Designing a minibinder against bacterial leucyl/phenylalanyl-tRNA--protein transferase

The starting design is a helical minibinder of 68 residues with no reliably predicted position on its target, bacterial leucyl/phenylalanyl-tRNA--protein transferase. However believable, the structures and binding effects described here are computed, not measured.

Target sequence: MTDRLSAQLLLAGYAQGIFPMAESRETLELHWFDPPHRGIVPLDKFHISRSLAKEIRREDFTITINRAFRGVVECCANREETWINGALFDLYDELHAAGFAQSVEVWDGPRLTGGLFGITMGGAFCGESMFSARRSGSKIAIAYTVDRLRQAGFVLFDTQYITPHLATLGGIEVTRMEYRTRLAAALYLDAEFTAPQIPTAQLLLQRMTQTS

Starting binder: MREKFESLSKEDQEILIELGKIAASGNGEELIEFLQEYPMSEDTQNRVLRFYIQHLRGFIEFIEEYER

Predicted starting complex, target first:
Amino acid sequence: MTDRLSAQLLLAGYAQGIFPMAESRETLELHWFDPPHRGIVPLDKFHISRSLAKEIRREDFTITINRAFRGVVECCANREETWINGALFDLYDELHAAGFAQSVEVWDGPRLTGGLFGITMGGAFCGESMFSARRSGSKIAIAYTVDRLRQAGFVLFDTQYITPHLATLGGIEVTRMEYRTRLAAALYLDAEFTAPQIPTAQLLLQRMTQTS
Amino acid sequence: MREKFESLSKEDQEILIELGKIAASGNGEELIEFLQEYPMSEDTQNRVLRFYIQHLRGFIEFIEEYER
């Protein structure tokens, strides 16, 4: 009689390469999914378009991490097609307090205008959701996230599935077996999401364009 | 990890050993099924999962060595 999702059960599933899906915002019914192909962002192949580079170079935003974790989750959940429900808010807060969930925020003064959040386990970052409330807000968040993951020593950026949007940023599919191999390697690493400093836009662009 | 493992009850240790064997097989569905179907209290599940999550790095190798 323990069919409800707990923070520890969620992490145990992710550590084994599976993830839960909920049917709607109102259901607590747990469905564990193990797809034959898994989406990832190769950290060495992240693509920044000329227009995104121009947006980043203006640096008319501020980047923080973990400053407004609940706010990022709430912004992600306000999208009509989201799977995030009330019970998941509490689970994500618990994971965040325990150091297993992180957020990246894009600010315009006091306004939260973009961001993303995900689960961290060793050297794996499992991206959960993102939002944008400014031009390129989510792309800016992803770019700074990829830089941080690289600097902190992460080796896996999981997206569960690939979308056309993620594909334009260098996202690819790998087989279930390749994913499990990468996950196992990542779990033995001691990467710390919070360790790197936030780069200037100039440094970020230098790092991203030099690797592609 | 050994000291913390040895401080757990015999029941908790036996469950963690079985969980480690399943984790080593790489079958995530079997691991979830074990956690949901094996008769254990909610408190027991929380304790064993907390140990597993706190020691993700090296848990499988520890269990394999402990069984020697």

Each variant is made from the best design so far, the incumbent, and compared with it. All replacements are in the binder.

1. Problem: What does I53V do in the binder's fourth helix? Solution: Computed binding is about the same, and Ile53 stays. Valine is a slightly smaller branched hydrophobic residue, and neither version has a dependable placement from which to read contacts.

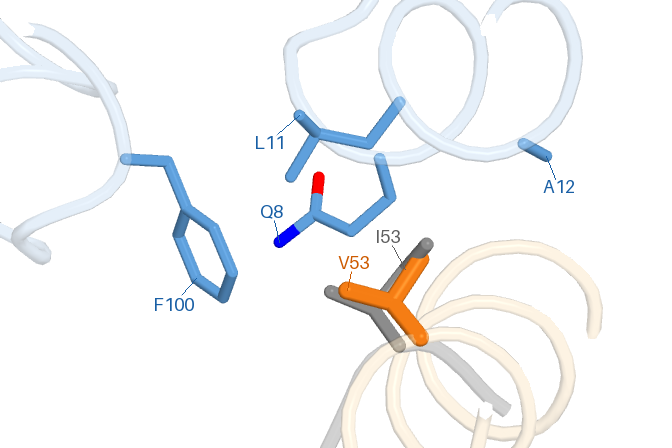
I53V, with the old side chain gray, the new one orange, and target Gln8, Leu11, Ala12 and Phe100 blue. Throughout, dashed lines are the polar contacts of just the one model drawn; the text counts only contacts that most of the models share.

2. Problem: How does R50K, in the same helix, compare? Solution: It scores about level with the incumbent and is not kept. The positive charge is preserved, and the binder's position remains uncertain.

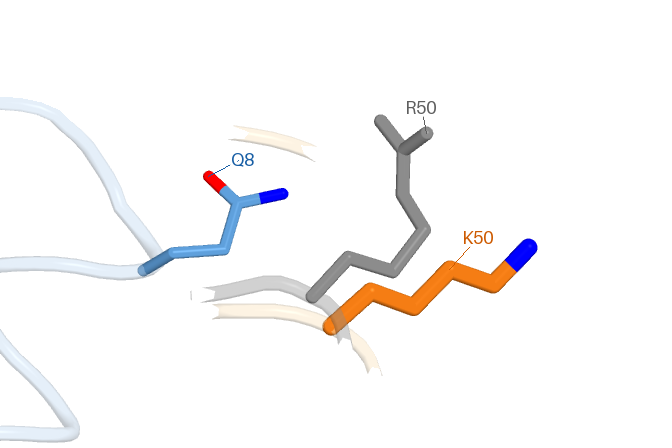
R50K beside target Gln8.

3. Problem: What follows from the loop replacement R57L? Solution: The variant scores below the incumbent, so Arg57 stays. A long, positively charged side chain may suit this position better than a hydrophobic one, but neither design docks reliably enough to show why.

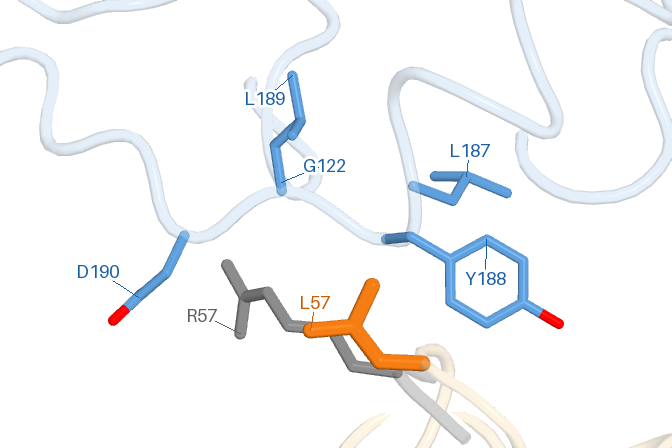
R57L with target Gly122, Leu187, Tyr188, Leu189 and Asp190.

4. Problem: E29F exchanges an acid for an aromatic ring in the third helix. What happens? Solution: Computed binding goes up, and this variant becomes the incumbent. The previously unplaced binder now has a defined position, with Phe29 against target Ile18, Trp32, Phe33 and Asp34. The ring probably anchors it on this largely hydrophobic patch, where glutamate would be costly to bury and could be repelled by Asp34.

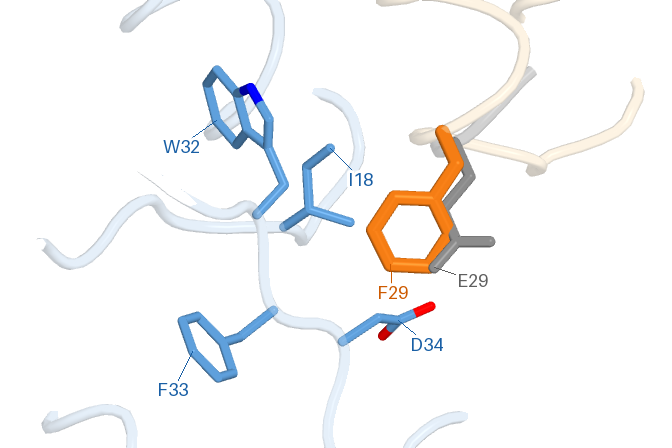
E29F with target Ile18, Trp32, Phe33 and Asp34.

5. Problem: How do L31I in the third helix and Y52A in the fourth fare together? Solution: They score far below the incumbent and are dropped. Binder Leu31 had rested on target Gln16, while binder Tyr52 lay against target Ala12 and hydrogen-bonded to Gln16. The variant has no reliable placement. Losing the tyrosine's ring and hydroxyl is a plausible cause, though isoleucine's different branching may also matter.

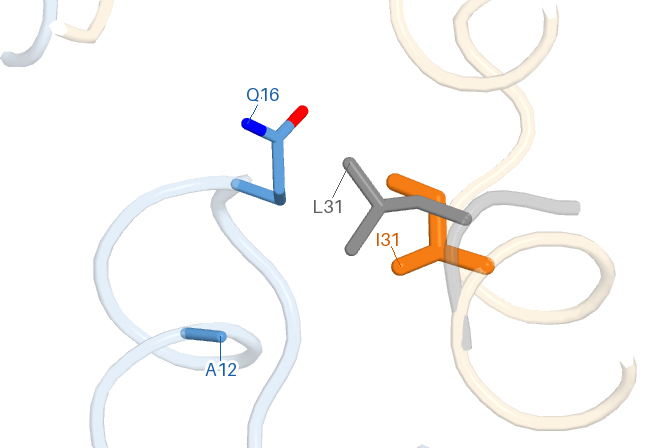
L31I with target Ala12 and Gln16.

6. Problem: Does shortening an acid in the fourth helix, E42D, matter? Solution: Predicted binding hardly moves, and Glu42 stays. The glutamate has no persistent target contact and the aspartate only grazes target Thr2, so little is gained or lost.

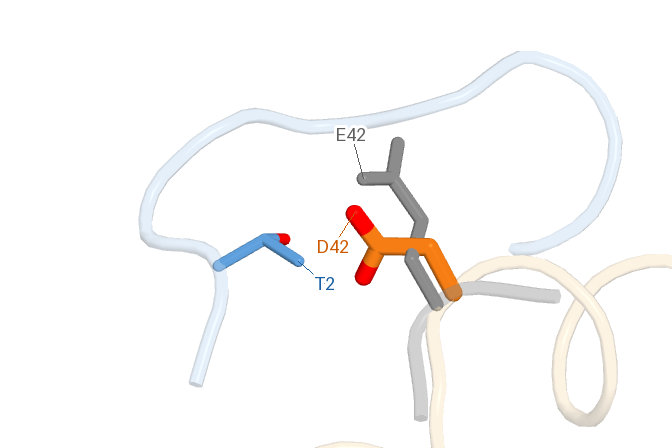
E42D near target Thr2.

7. Problem: What comes of pairing G28S in the third helix with the loop replacement R57W? Solution: The variant is expected to be a much weaker binder and is set aside. Binder Gly28 had lightly touched target Gln16 and Ile18, and binder Arg57 had lain against target Tyr188, hydrogen-bonding to its backbone. Now the docking is uncertain. Serine may crowd a tight spot, or tryptophan may fail to reproduce arginine's contacts; the two effects cannot be separated.

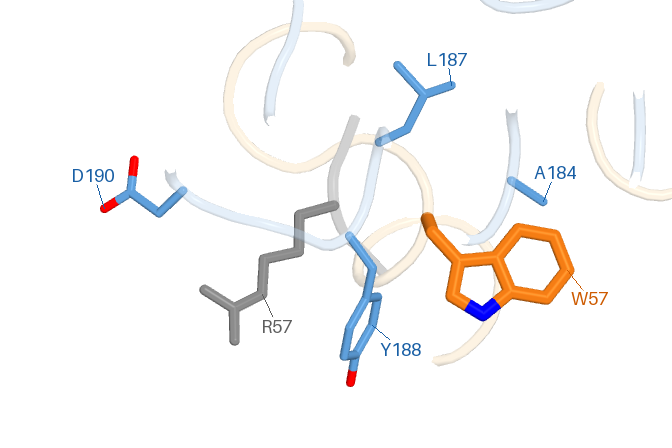
R57W with target Ala184, Leu187, Tyr188 and Asp190.

8. Problem: E33K and R50E reverse charges in the third and fourth helices. What is the result? Solution: The pair scores above the incumbent, and both are carried forward. Before and after, binder position 33 has no lasting target contact and position 50 only brushes target Gln8. The contacts do not explain the gain, and neither replacement can be credited alone.

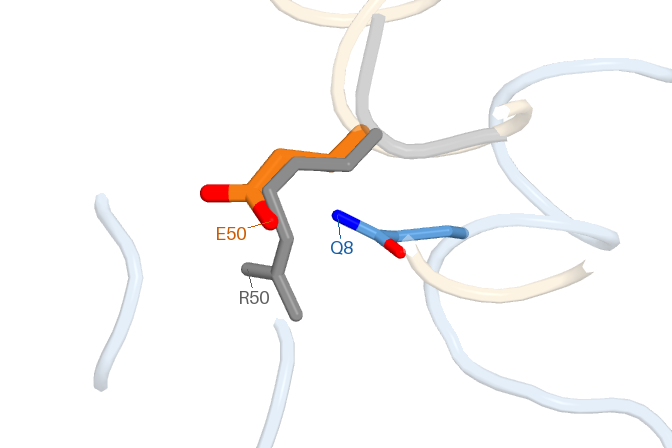
R50E beside target Gln8.

9. Problem: What is the effect of Y52L in the fourth helix? Solution: Computed binding goes down sharply, so Tyr52 stays. Tyrosine had covered target Ala12 and hydrogen-bonded to target Gln16, whereas with leucine the binder loses its defined position. Together with the earlier variant containing Y52A, this suggests that the site needs the ring, the hydroxyl or both.

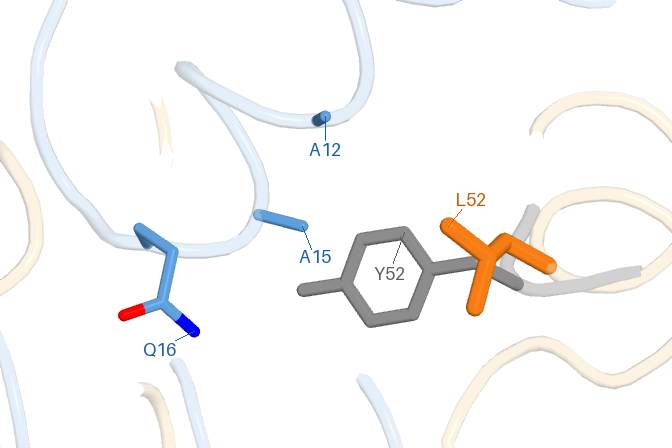
Y52L, laid onto the earlier design's pose, with target Ala12, Ala15 and Gln16.

10. Problem: How does the design respond to A23Y in the second helix? Solution: It scores far below the incumbent, and Ala23 is retained. Alanine had made only glancing contact with target Gln16, and the tyrosine variant cannot be placed with confidence. There is probably too little room for a large ring.

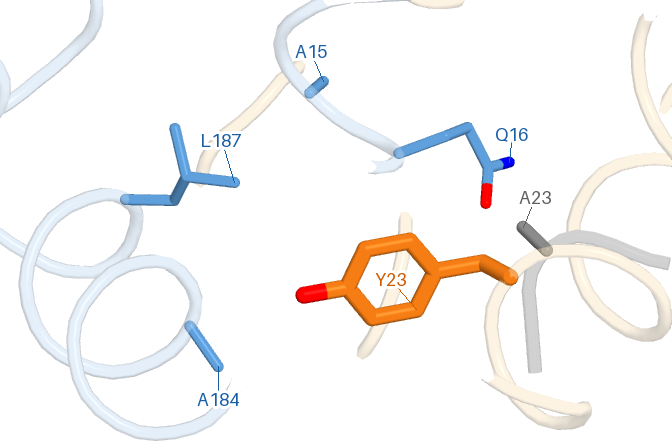
A23Y with target Ala15, Gln16, Ala184 and Leu187.

11. Problem: E61Q removes a charge from the fifth helix. What changes? Solution: The variant scores about the same, leaving the incumbent in place. Binder Glu61 had skimmed target Tyr188, while Gln61 finds no regular partner, and binder Leu49 loses its packing against target Leu9. Neither contact appears decisive here.

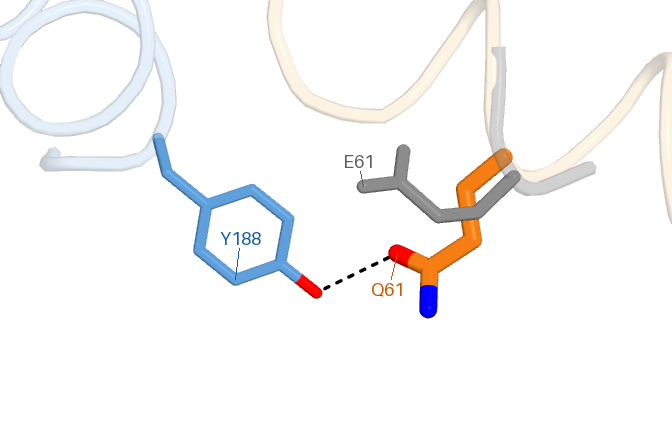
E61Q near target Tyr188.

12. Problem: What do the loop replacements N27D and R57K do together? Solution: The variant is expected to be a stronger binder and takes over as incumbent. Binder position 27 just reaches target Gln16 with either residue. Lys57 keeps arginine's packing against target Tyr188 but trades the hydrogen bond to its backbone for a salt bridge with target Asp190. That charge pairing may explain the gain, and it fits the poorer results with leucine and tryptophan, although Asp27 could also contribute.

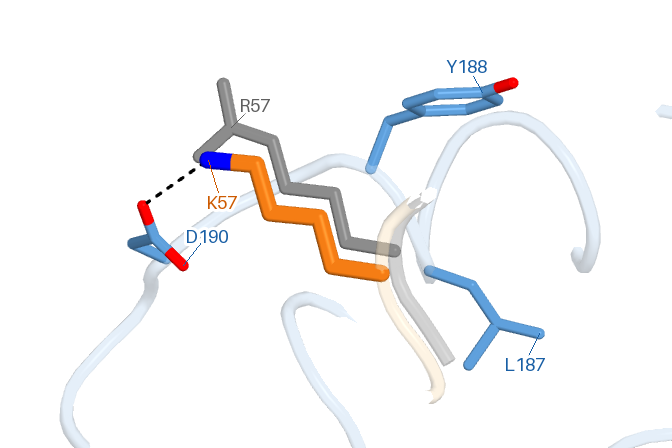
R57K with target Leu187, Tyr188 and Asp190.

13. Problem: G26M gives a loop glycine a long side chain. How does it fare? Solution: Computed binding goes up, and Met26 is adopted. The backbone hydrogen bond to target Arg180 persists, and methionine adds packing against target Gln16, Arg180, Leu183 and Ala184. Its flexible, nonpolar chain probably covers surface that glycine left open. Elsewhere, binder Ala23 and Gly28 gain backbone hydrogen bonds with target Gln16. There are apparent costs too: binder Asp27 approaches the like-charged target Asp34, binder Phe29 leaves target Ile18, and binder Ile32 and Leu35 leave target Leu9.

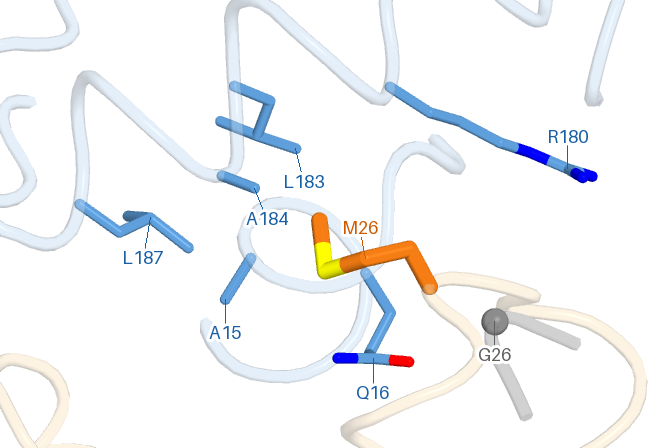
G26M with target Ala15, Gln16, Arg180, Leu183, Ala184 and Leu187.

14. Problem: What about M26Q, a polar residue of similar length in that loop? Solution: It scores below the incumbent, so Met26 stays. Glutamine keeps the backbone hydrogen bond to target Arg180 but loses methionine's packing, and the bonds from binder Ala23 and Gly28 to target Gln16 disappear. Binder Ile32, Leu35 and Gln36 settle against target Leu9, and binder Asp27 no longer sits close to target Asp34, evidently without making up the difference. Since glycine and glutamine both trail methionine, nonpolar packing seems to matter more than length alone.

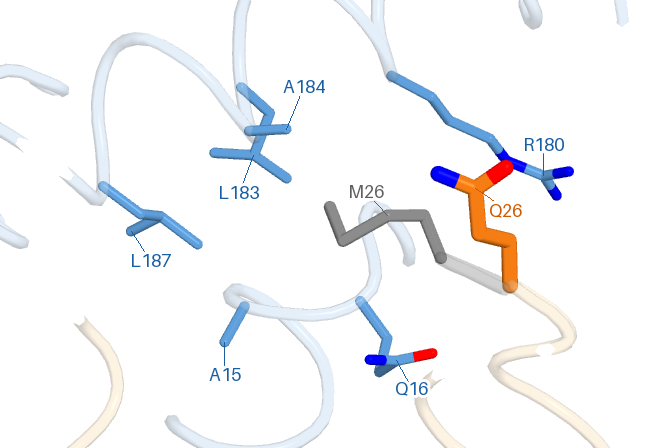
M26Q with target Ala15, Gln16, Arg180, Leu183, Ala184 and Leu187.

15. Problem: N46D puts a negative charge on the fourth helix. What follows? Solution: The variant scores above the incumbent and replaces it. Asn46 had no consistent target partner, whereas the similarly sized Asp46 forms a salt bridge with target Arg4. Binder Glu42 also gains packing against Arg4, and binder Glu50 against target Gln8. The added charge probably helps hold this helix near the target's N-terminus.

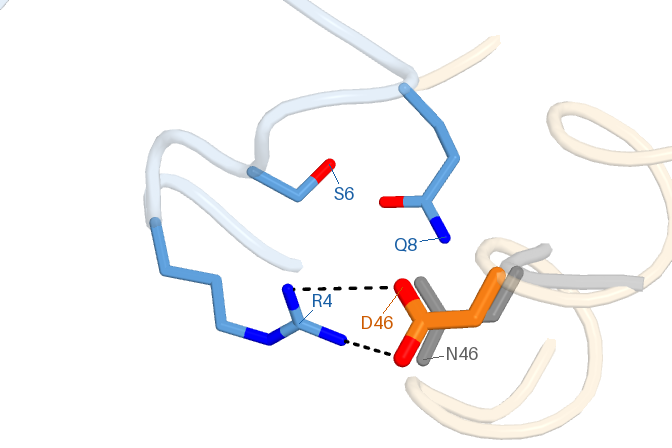
N46D with target Arg4, Ser6 and Gln8.

The best design overall carries G26M, N27D, E29F, E33K, N46D, R50E and R57K. It scores far above the start and has a confidently predicted interface.

Final binder: MREKFESLSKEDQEILIELGKIAASMDGFELIKFLQEYPMSEDTQDRVLEFYIQHLKGFIEFIEEYER

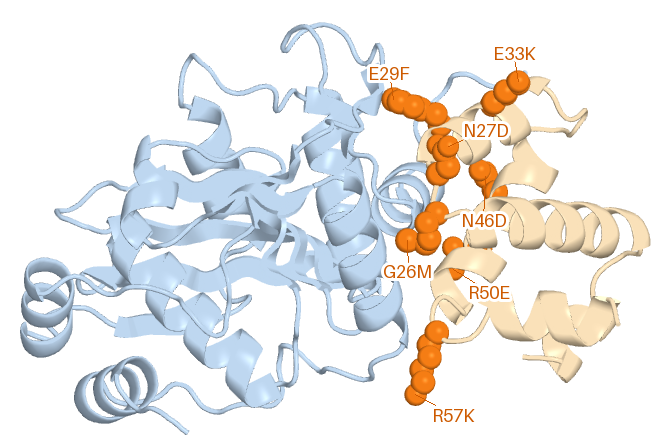
The whole final complex, with the target pale blue, the binder pale orange and side chains that differ from the start as orange spheres.

Against this target, the predictions favor hydrophobic anchors supported by matched charges. The clearest anchors are an aromatic ring at binder position 29, against target Trp32, Phe33 and Asp34, and a flexible nonpolar chain at 26, against target Arg180, Leu183 and Ala184. Tyrosine is favored at 52, where it covers target Ala12 and Ala15 and joins binder Ala23 and Gly28 in hydrogen-bonding to target Gln16. Binder Leu31, Ile32, Leu49, Ile53 and Leu56 supply further modelled packing.

For charge, the predictions favor an acid at binder position 46, which pairs with target Arg4 alongside binder Glu42. They also favor lysine at 57 and aspartate at 27, tested only together, which in the final model form salt bridges with target Asp190 and Arg180 respectively. They argue against a bulky ring at 23, glycine or glutamine at 26, an aliphatic substitute at 52 and a hydrophobic one at 57. Keeping glycine at 28 is prudent, although its replacement is never tested alone.